# Side-chain replacements in a minibinder for an Fe-S oxidoreductase

The target is an Fe-S oxidoreductase from Eubacteriales, and the sequence used here may represent one domain of the protein. The site spans several strands and their adjoining loops, with a mixture of charged, polar and hydrophobic side chains.

Target sequence: MEPNLEKMMTMNINITQKAMNFLQKAKKNKLYIKRVVVTQCCIPLSTPPAVRKGSPRKLENFYEFNVEGITVYYDRDLIRKSELTIDTQKQGFSERLMISDWIIRY

The binder is a helical miniprotein of 71 residues.

Starting sequence: SPSNSTPDEAEEAAKVVKYIAATLRKMAKEGKLSEEKARNVEAFIRRLRRAADRGAEPEELEMMYMQWVNS

All structures and binding effects described here are computed predictions, not laboratory measurements. Each trial makes one replacement in the running best, initially the starting design, and is judged against it.

## Trial 1: Glu60 to Lys

Binder Glu60, in helix 3, packs against target Val38, Thr39 and Gln40. It hydrogen bonds to the Thr39 side chain and to the backbone of Thr39 and Gln40. With lysine here, predicted affinity decreases. The variant has no reliable pose, perhaps because an amine cannot accept hydrogen bonds as the carboxylate does.

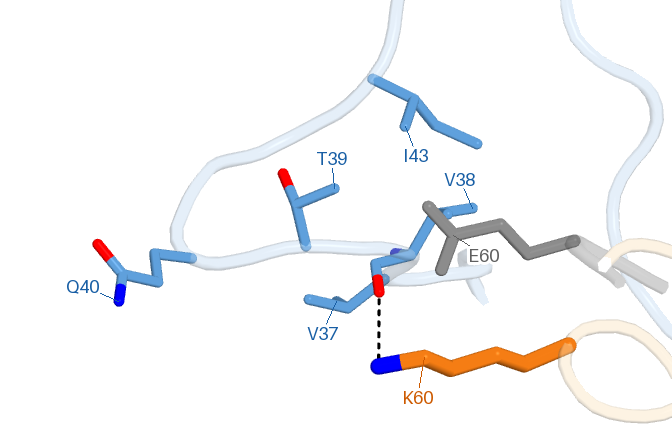
Glu60 to Lys near target Val38, Thr39 and Gln40, with the old side chain gray, the new one orange and target residues blue. Throughout, dashed lines are the polar contacts of just the one model drawn; the text goes by what most predictions agree on, which may be fewer bonds.

## Trial 2: Glu60 to Gln

Glutamine keeps the shape of binder Glu60, which lies along target Val38 to Gln40, but removes its charge. Predicted affinity decreases, and the binder's placement is uncertain. A neutral amide may be a poorer hydrogen bond partner for this loop.

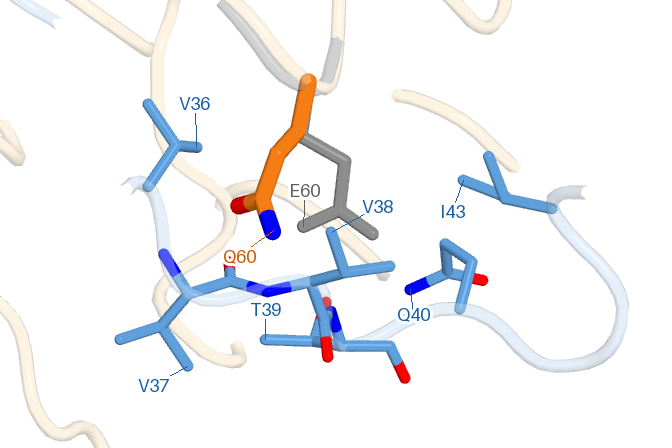
Glu60 to Gln, laid onto the earlier pose, near target Val38, Thr39 and Gln40.

## Trial 3: Ala56 to Gln

Ala56, in a binder loop, only grazes target Thr39. The longer, polar glutamine decreases predicted affinity. No dependable pose emerges, so crowding near the target loop is only a possible explanation.

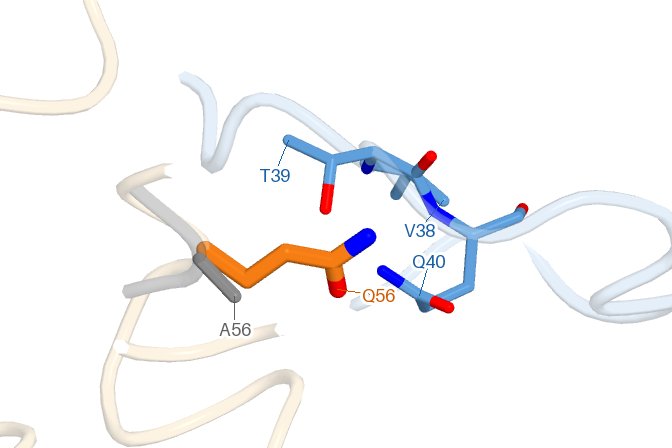
Ala56 to Gln, laid onto the earlier pose, beside target Val38, Thr39 and Gln40.

## Trial 4: Glu60 to Met

Methionine puts a flexible, nonpolar chain where binder Glu60 packs and hydrogen bonds against target Thr39 and Gln40. Predicted affinity decreases. The complex is poorly defined, and the result suggests that packing alone cannot replace the polar contacts.

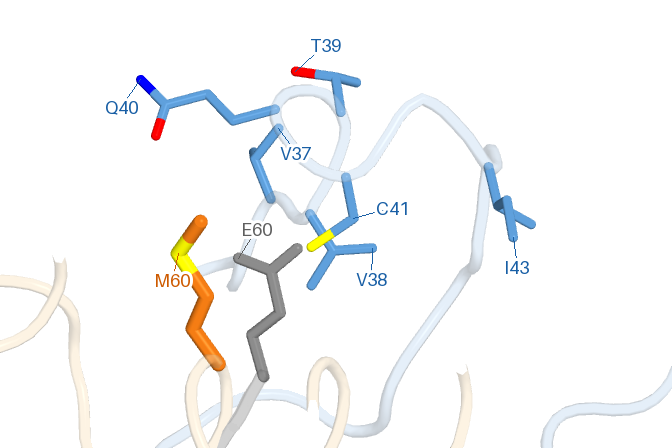
Glu60 to Met, with target Val38, Thr39, Gln40 and Cys41.

## Trial 5: Glu60 to Trp

Tryptophan brings a large aromatic ring to the contact between binder Glu60 and target Val38 to Gln40. The result is a decrease in predicted affinity, without a trustworthy pose. The rigid ring probably cannot reproduce glutamate's hydrogen bonds.

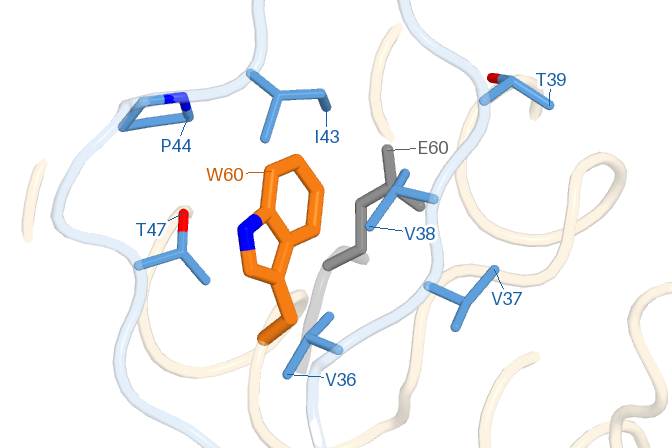
Glu60 to Trp, with target Val38, Thr39 and Ile43.

## Trial 6: Glu60 to Asp

Aspartate retains the charge that binder Glu60 presents to target Thr39 and Gln40, on a chain one carbon shorter. Predicted affinity decreases, so the starting design remains the running best. The new contacts are uncertain, but together with the glutamine result this suggests that both reach and charge matter.

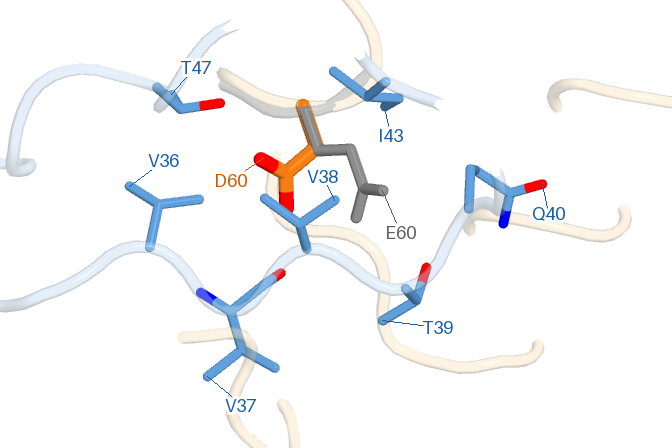
Glu60 to Asp, laid onto the earlier pose, near target Val38, Thr39 and Gln40.

## Trial 7: Tyr19 to Lys

Binder Tyr19, in helix 1, rests against target Gly92 and Phe93. With lysine, predicted affinity increases greatly, and the variant becomes the running best.

Lys19 still packs against Phe93 and adds a hydrogen bond to its backbone. Lysine plausibly suits this loop because its carbon chain can lie on the ring while its amine reaches a carbonyl. Elsewhere, binder Asp8 gains a salt bridge with target Lys28, binder Glu9 a hydrogen bond to target Tyr32, and binder Pro58 contact with target Arg96. The benefit may therefore include better seating of the whole binder.

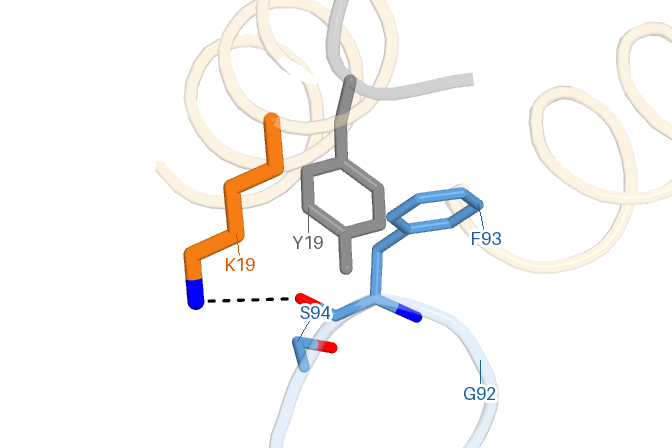
Tyr19 to Lys, with target Gly92, Phe93 and Ser94.

## Trial 8: Glu60 to Met

In the design carrying Lys19, methionine replaces binder Glu60, which still hydrogen bonds to target Thr39 and Gln40. Predicted affinity decreases sharply, and no clear binding arrangement remains. The contacts gained elsewhere apparently cannot compensate for losing this carboxylate.

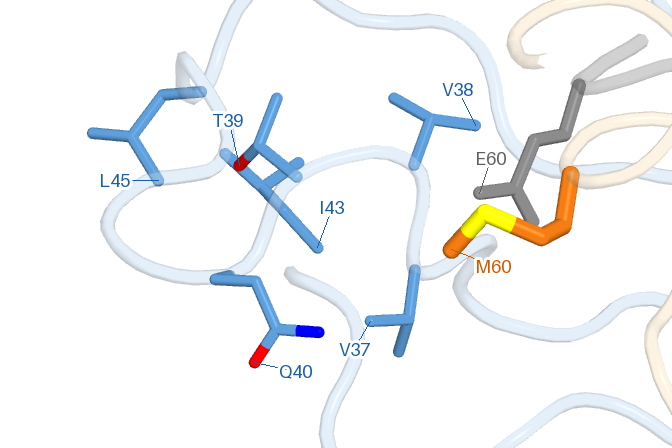
Glu60 to Met, with target Val38, Thr39, Gln40 and Leu45.

## Trial 9: Asn4 to Ser

Asn4, in the binder's opening loop, hydrogen bonds through its backbone to target Arg57. Serine causes a large decrease in predicted affinity and leaves the pose in doubt. Since serine has the same backbone groups, that contact does not explain the result.

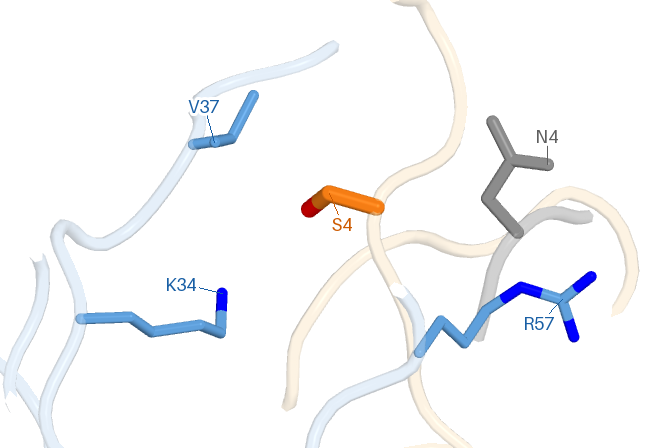
Asn4 to Ser, laid onto the earlier pose, with target Lys34, Val37 and Arg57.

## Trial 10: Glu60 to Asp

Binder Glu60, lying against target Val38 to Gln40, is shortened to aspartate, this time with Lys19 present. Predicted affinity decreases greatly. The binder cannot be placed reliably, consistent with a carboxylate that needs glutamate's full length to reach the loop.

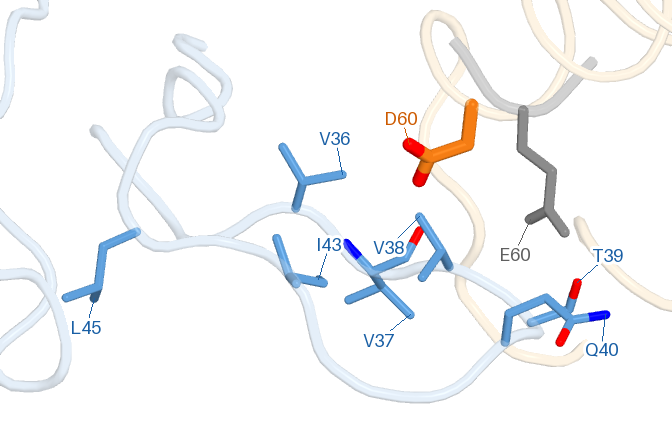
Glu60 to Asp, with target Val38, Thr39, Gln40 and Ile43.

## Trial 11: Asn4 to Leu

Hydrophobic leucine replaces binder Asn4, whose backbone bonds to target Arg57. Predicted affinity is essentially unchanged, and the running best keeps asparagine. Leu4 only brushes Arg57, while binder Gln67 gains contact with target Pro44. The backbone bond thus seems dispensable, and why leucine is tolerated when serine is not remains unclear.

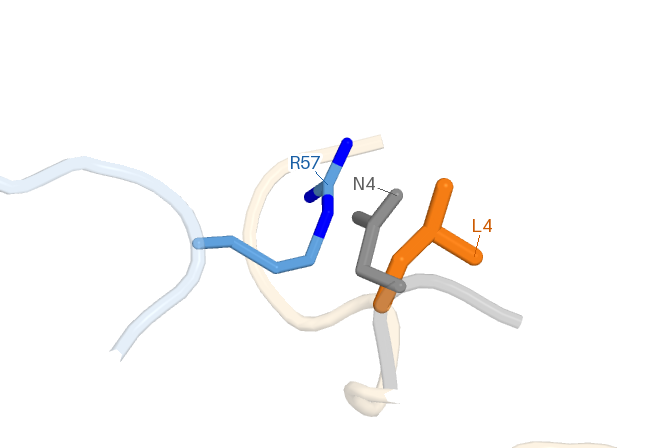
Asn4 to Leu, beside target Arg57.

## Trial 12: Val16 to Thr

Binder Val16, in helix 1, makes only light contact with target Ser94 and Arg96. Threonine exchanges one methyl group for a hydroxyl. Predicted affinity decreases steeply, with no well-defined pose. Such marginal contacts hardly explain the loss, although the hydroxyl might disturb the binder's own packing.

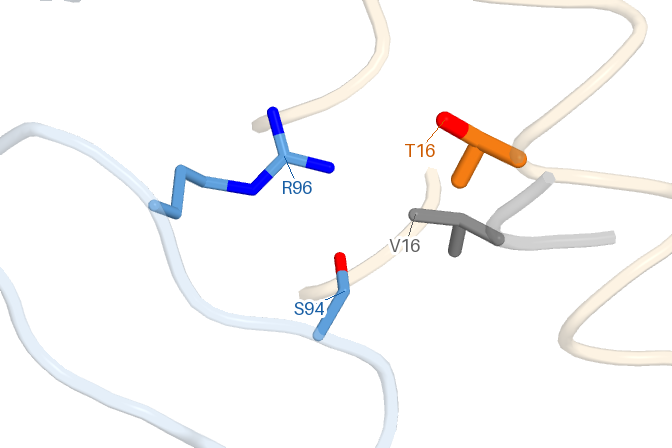
Val16 to Thr, with target Ser94 and Arg96.

## Trial 13: Glu57 to Leu

Glu57, in a binder loop, forms salt bridges with target Lys34 and Arg52, packs against Val36 and hydrogen bonds to the Val37 backbone. Leucine greatly decreases predicted affinity.

Leu57 merely rests against Lys34. Other contacts rearrange: binder Glu12 gains a salt bridge with target Arg52, while binder Asp8 loses its bridge with target Lys28. The likely cost is the removal of a negative charge that serves two basic neighbors.

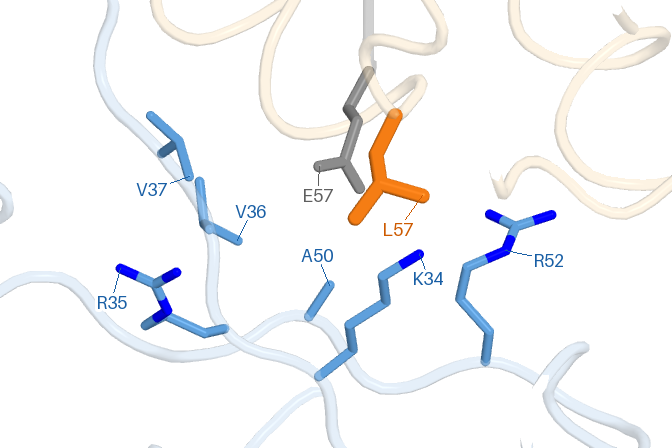
Glu57 to Leu, with target Lys34, Val36, Val37 and Arg52.

## Trial 14: Tyr65 to Trp

Binder Tyr65, in helix 3, packs against target Phe93. When its ring is enlarged to tryptophan, predicted affinity decreases sharply. The new arrangement is uncertain, but the larger ring may not fit the space beside Phe93.

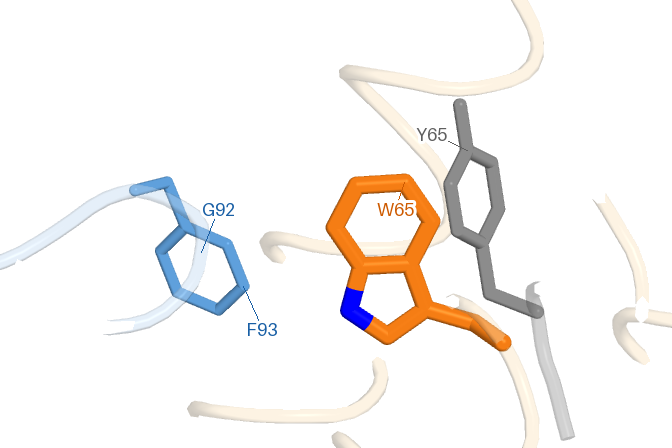
Tyr65 to Trp, with target Gly92 and Phe93.

## Trial 15: Ile20 to Ala

Binder Ile20, in helix 1, also lies against target Phe93. Trimming it to alanine decreases predicted affinity. Ala20 still touches the ring and binder Val16 joins it, but contacts with target Lys28, Tyr32 and Ser94 lose their salt bridge or hydrogen bond. The smaller side chain may let helix 1 settle less favorably.

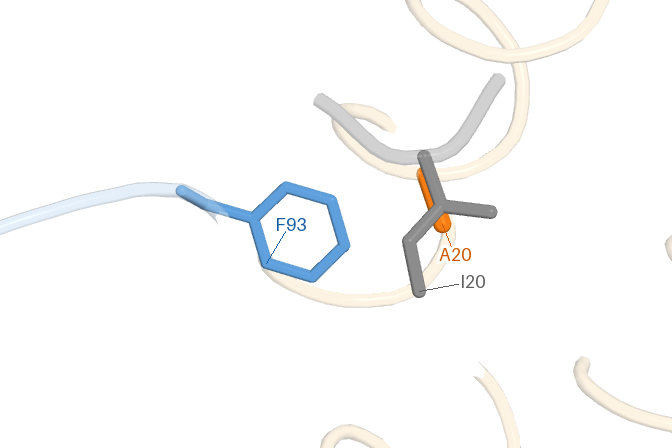
Ile20 to Ala, beside target Phe93.

## Trial 16: Tyr65 to Leu

Leucine puts a smaller, aliphatic group where binder Tyr65 meets target Phe93. A large decrease in predicted affinity follows, and the pose is unresolved. Taken with the tryptophan result, this suggests that tyrosine's particular shape or hydroxyl matters beyond hydrophobicity.

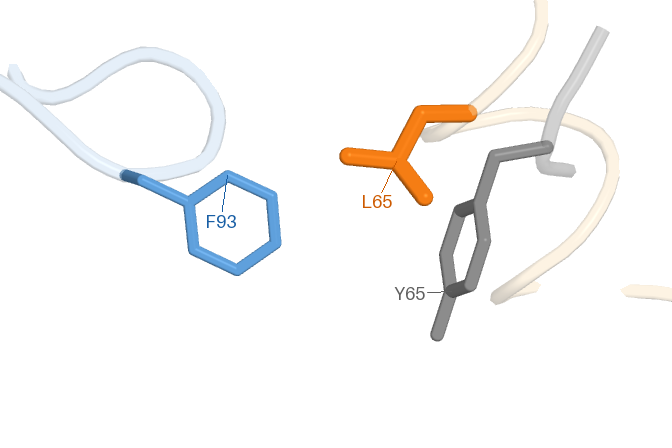
Tyr65 to Leu, beside target Phe93.

## Trial 17: Pro58 to Ile

Binder Pro58, at the start of helix 3, packs against target Arg96. Isoleucine increases predicted affinity and joins Lys19 in the running best.

Ile58 contacts both target Arg52 and Arg96, probably using the nonpolar surface that arginine offers along its side chain. Among other changes, binder Glu12 trades its hydrogen bond to target Ser94 for a salt bridge with target Lys53. Binder Glu57 loses its bond to the target Val37 backbone, and binder Glu59 its bridge with Arg96.

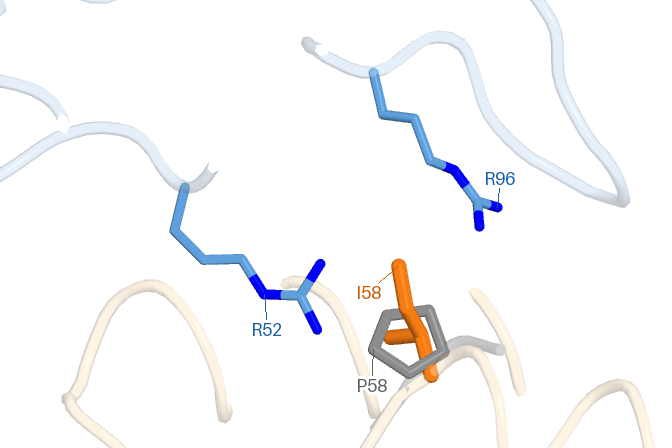
Pro58 to Ile, with target Arg52 and Arg96.

## Trial 18: Glu62 to Asp

Binder Glu62, in helix 3, forms a salt bridge with target Arg96, packs against target Phe93 and hydrogen bonds to its backbone. With aspartate, predicted affinity increases, and the replacement is carried forward.

Asp62 keeps only the salt bridge, while binder Glu12 returns from target Lys53 to Ser94. A shorter, less flexible chain may hold the charge in place at lower cost, although the contacts alone do not explain the gain.

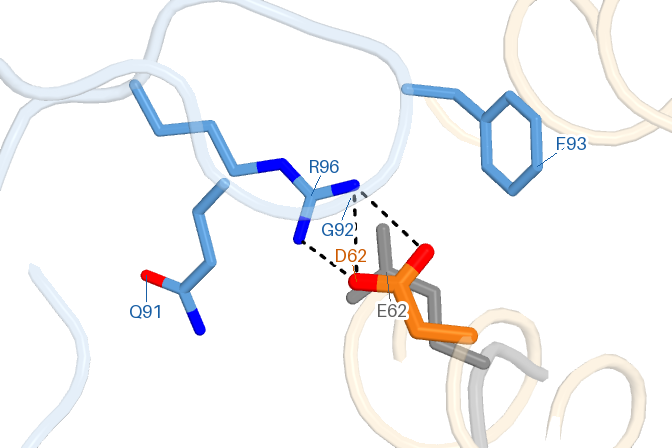
Glu62 to Asp, with target Gly92, Phe93 and Arg96.

## Trial 19: Glu12 to Arg

Binder Glu12, in helix 1, hydrogen bonds to target Ser94. Reversing its charge decreases predicted affinity greatly, so glutamate stays.

Arg12 lies close to the similarly charged target Arg57, and the pose shifts. Some packing appears elsewhere, but binder Asn4, Thr6 and Asp8 lose their respective interactions with target Arg57, Pro56 and Lys28. Electrostatic repulsion is the likely cause.

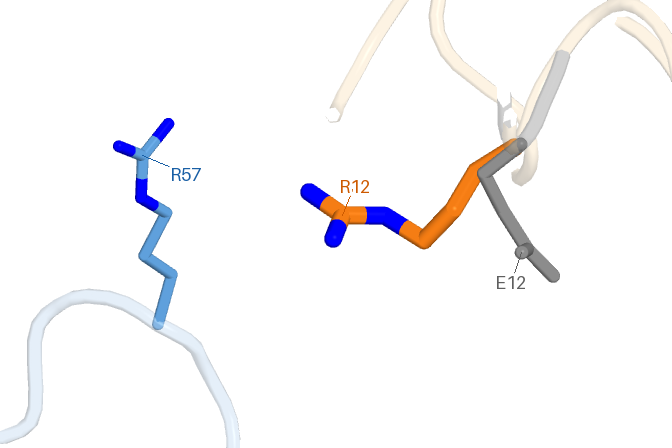
Glu12 to Arg near target Arg57, with the old binder laid onto the new pose.

## The final design

The best design overall carries Tyr19 to Lys, Pro58 to Ile and Glu62 to Asp. Its predicted affinity is far higher than that of the starting design, and its interface is modelled with confidence.

Final sequence: SPSNSTPDEAEEAAKVVKKIAATLRKMAKEGKLSEEKARNVEAFIRRLRRAADRGAEIEELDMMYMQWVNS

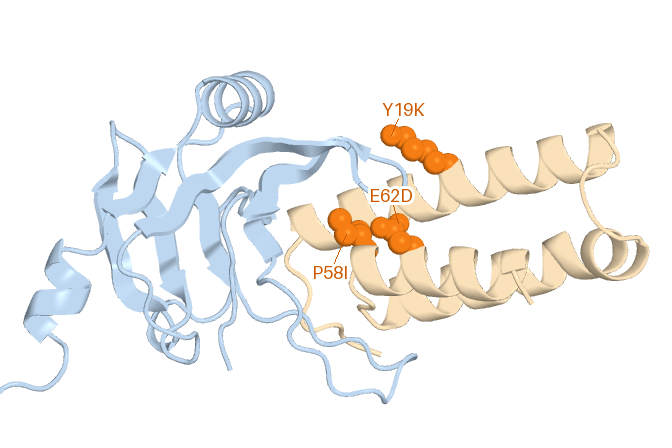
The final complex, with the target pale blue, the binder pale orange and side chains that differ from the start as orange spheres.

## What this target wants from a binder

The predictions favor acidic side chains facing the target's basic surface. Binder Glu57 pairs with target Lys34 and Arg52, supported by binder Glu9 and Glu59, while binder Asp8 and Asp62 pair with target Lys28 and Arg96, respectively. The preferred length depends on the position: aspartate does better at binder position 62, whereas position 60 favors glutamate, hydrogen bonded to target Thr39, over every alternative tried.

Around target Phe93, the predictions favor close packing by binder Lys19, Ile20, Thr23 and Tyr65, with the lysine also bonding to the target backbone. At binder position 58, they favor isoleucine lying against target Arg52 and Arg96.

The binder replacements predicted to be worth avoiding are those that remove the charge at 57 or 60, place a positive charge at 12, shrink Ile20 or exchange Tyr65 for a larger or smaller hydrophobic residue. Serine at 4, threonine at 16 and glutamine at 56 are also disfavored, so a side chain with little target contact is not necessarily free to vary.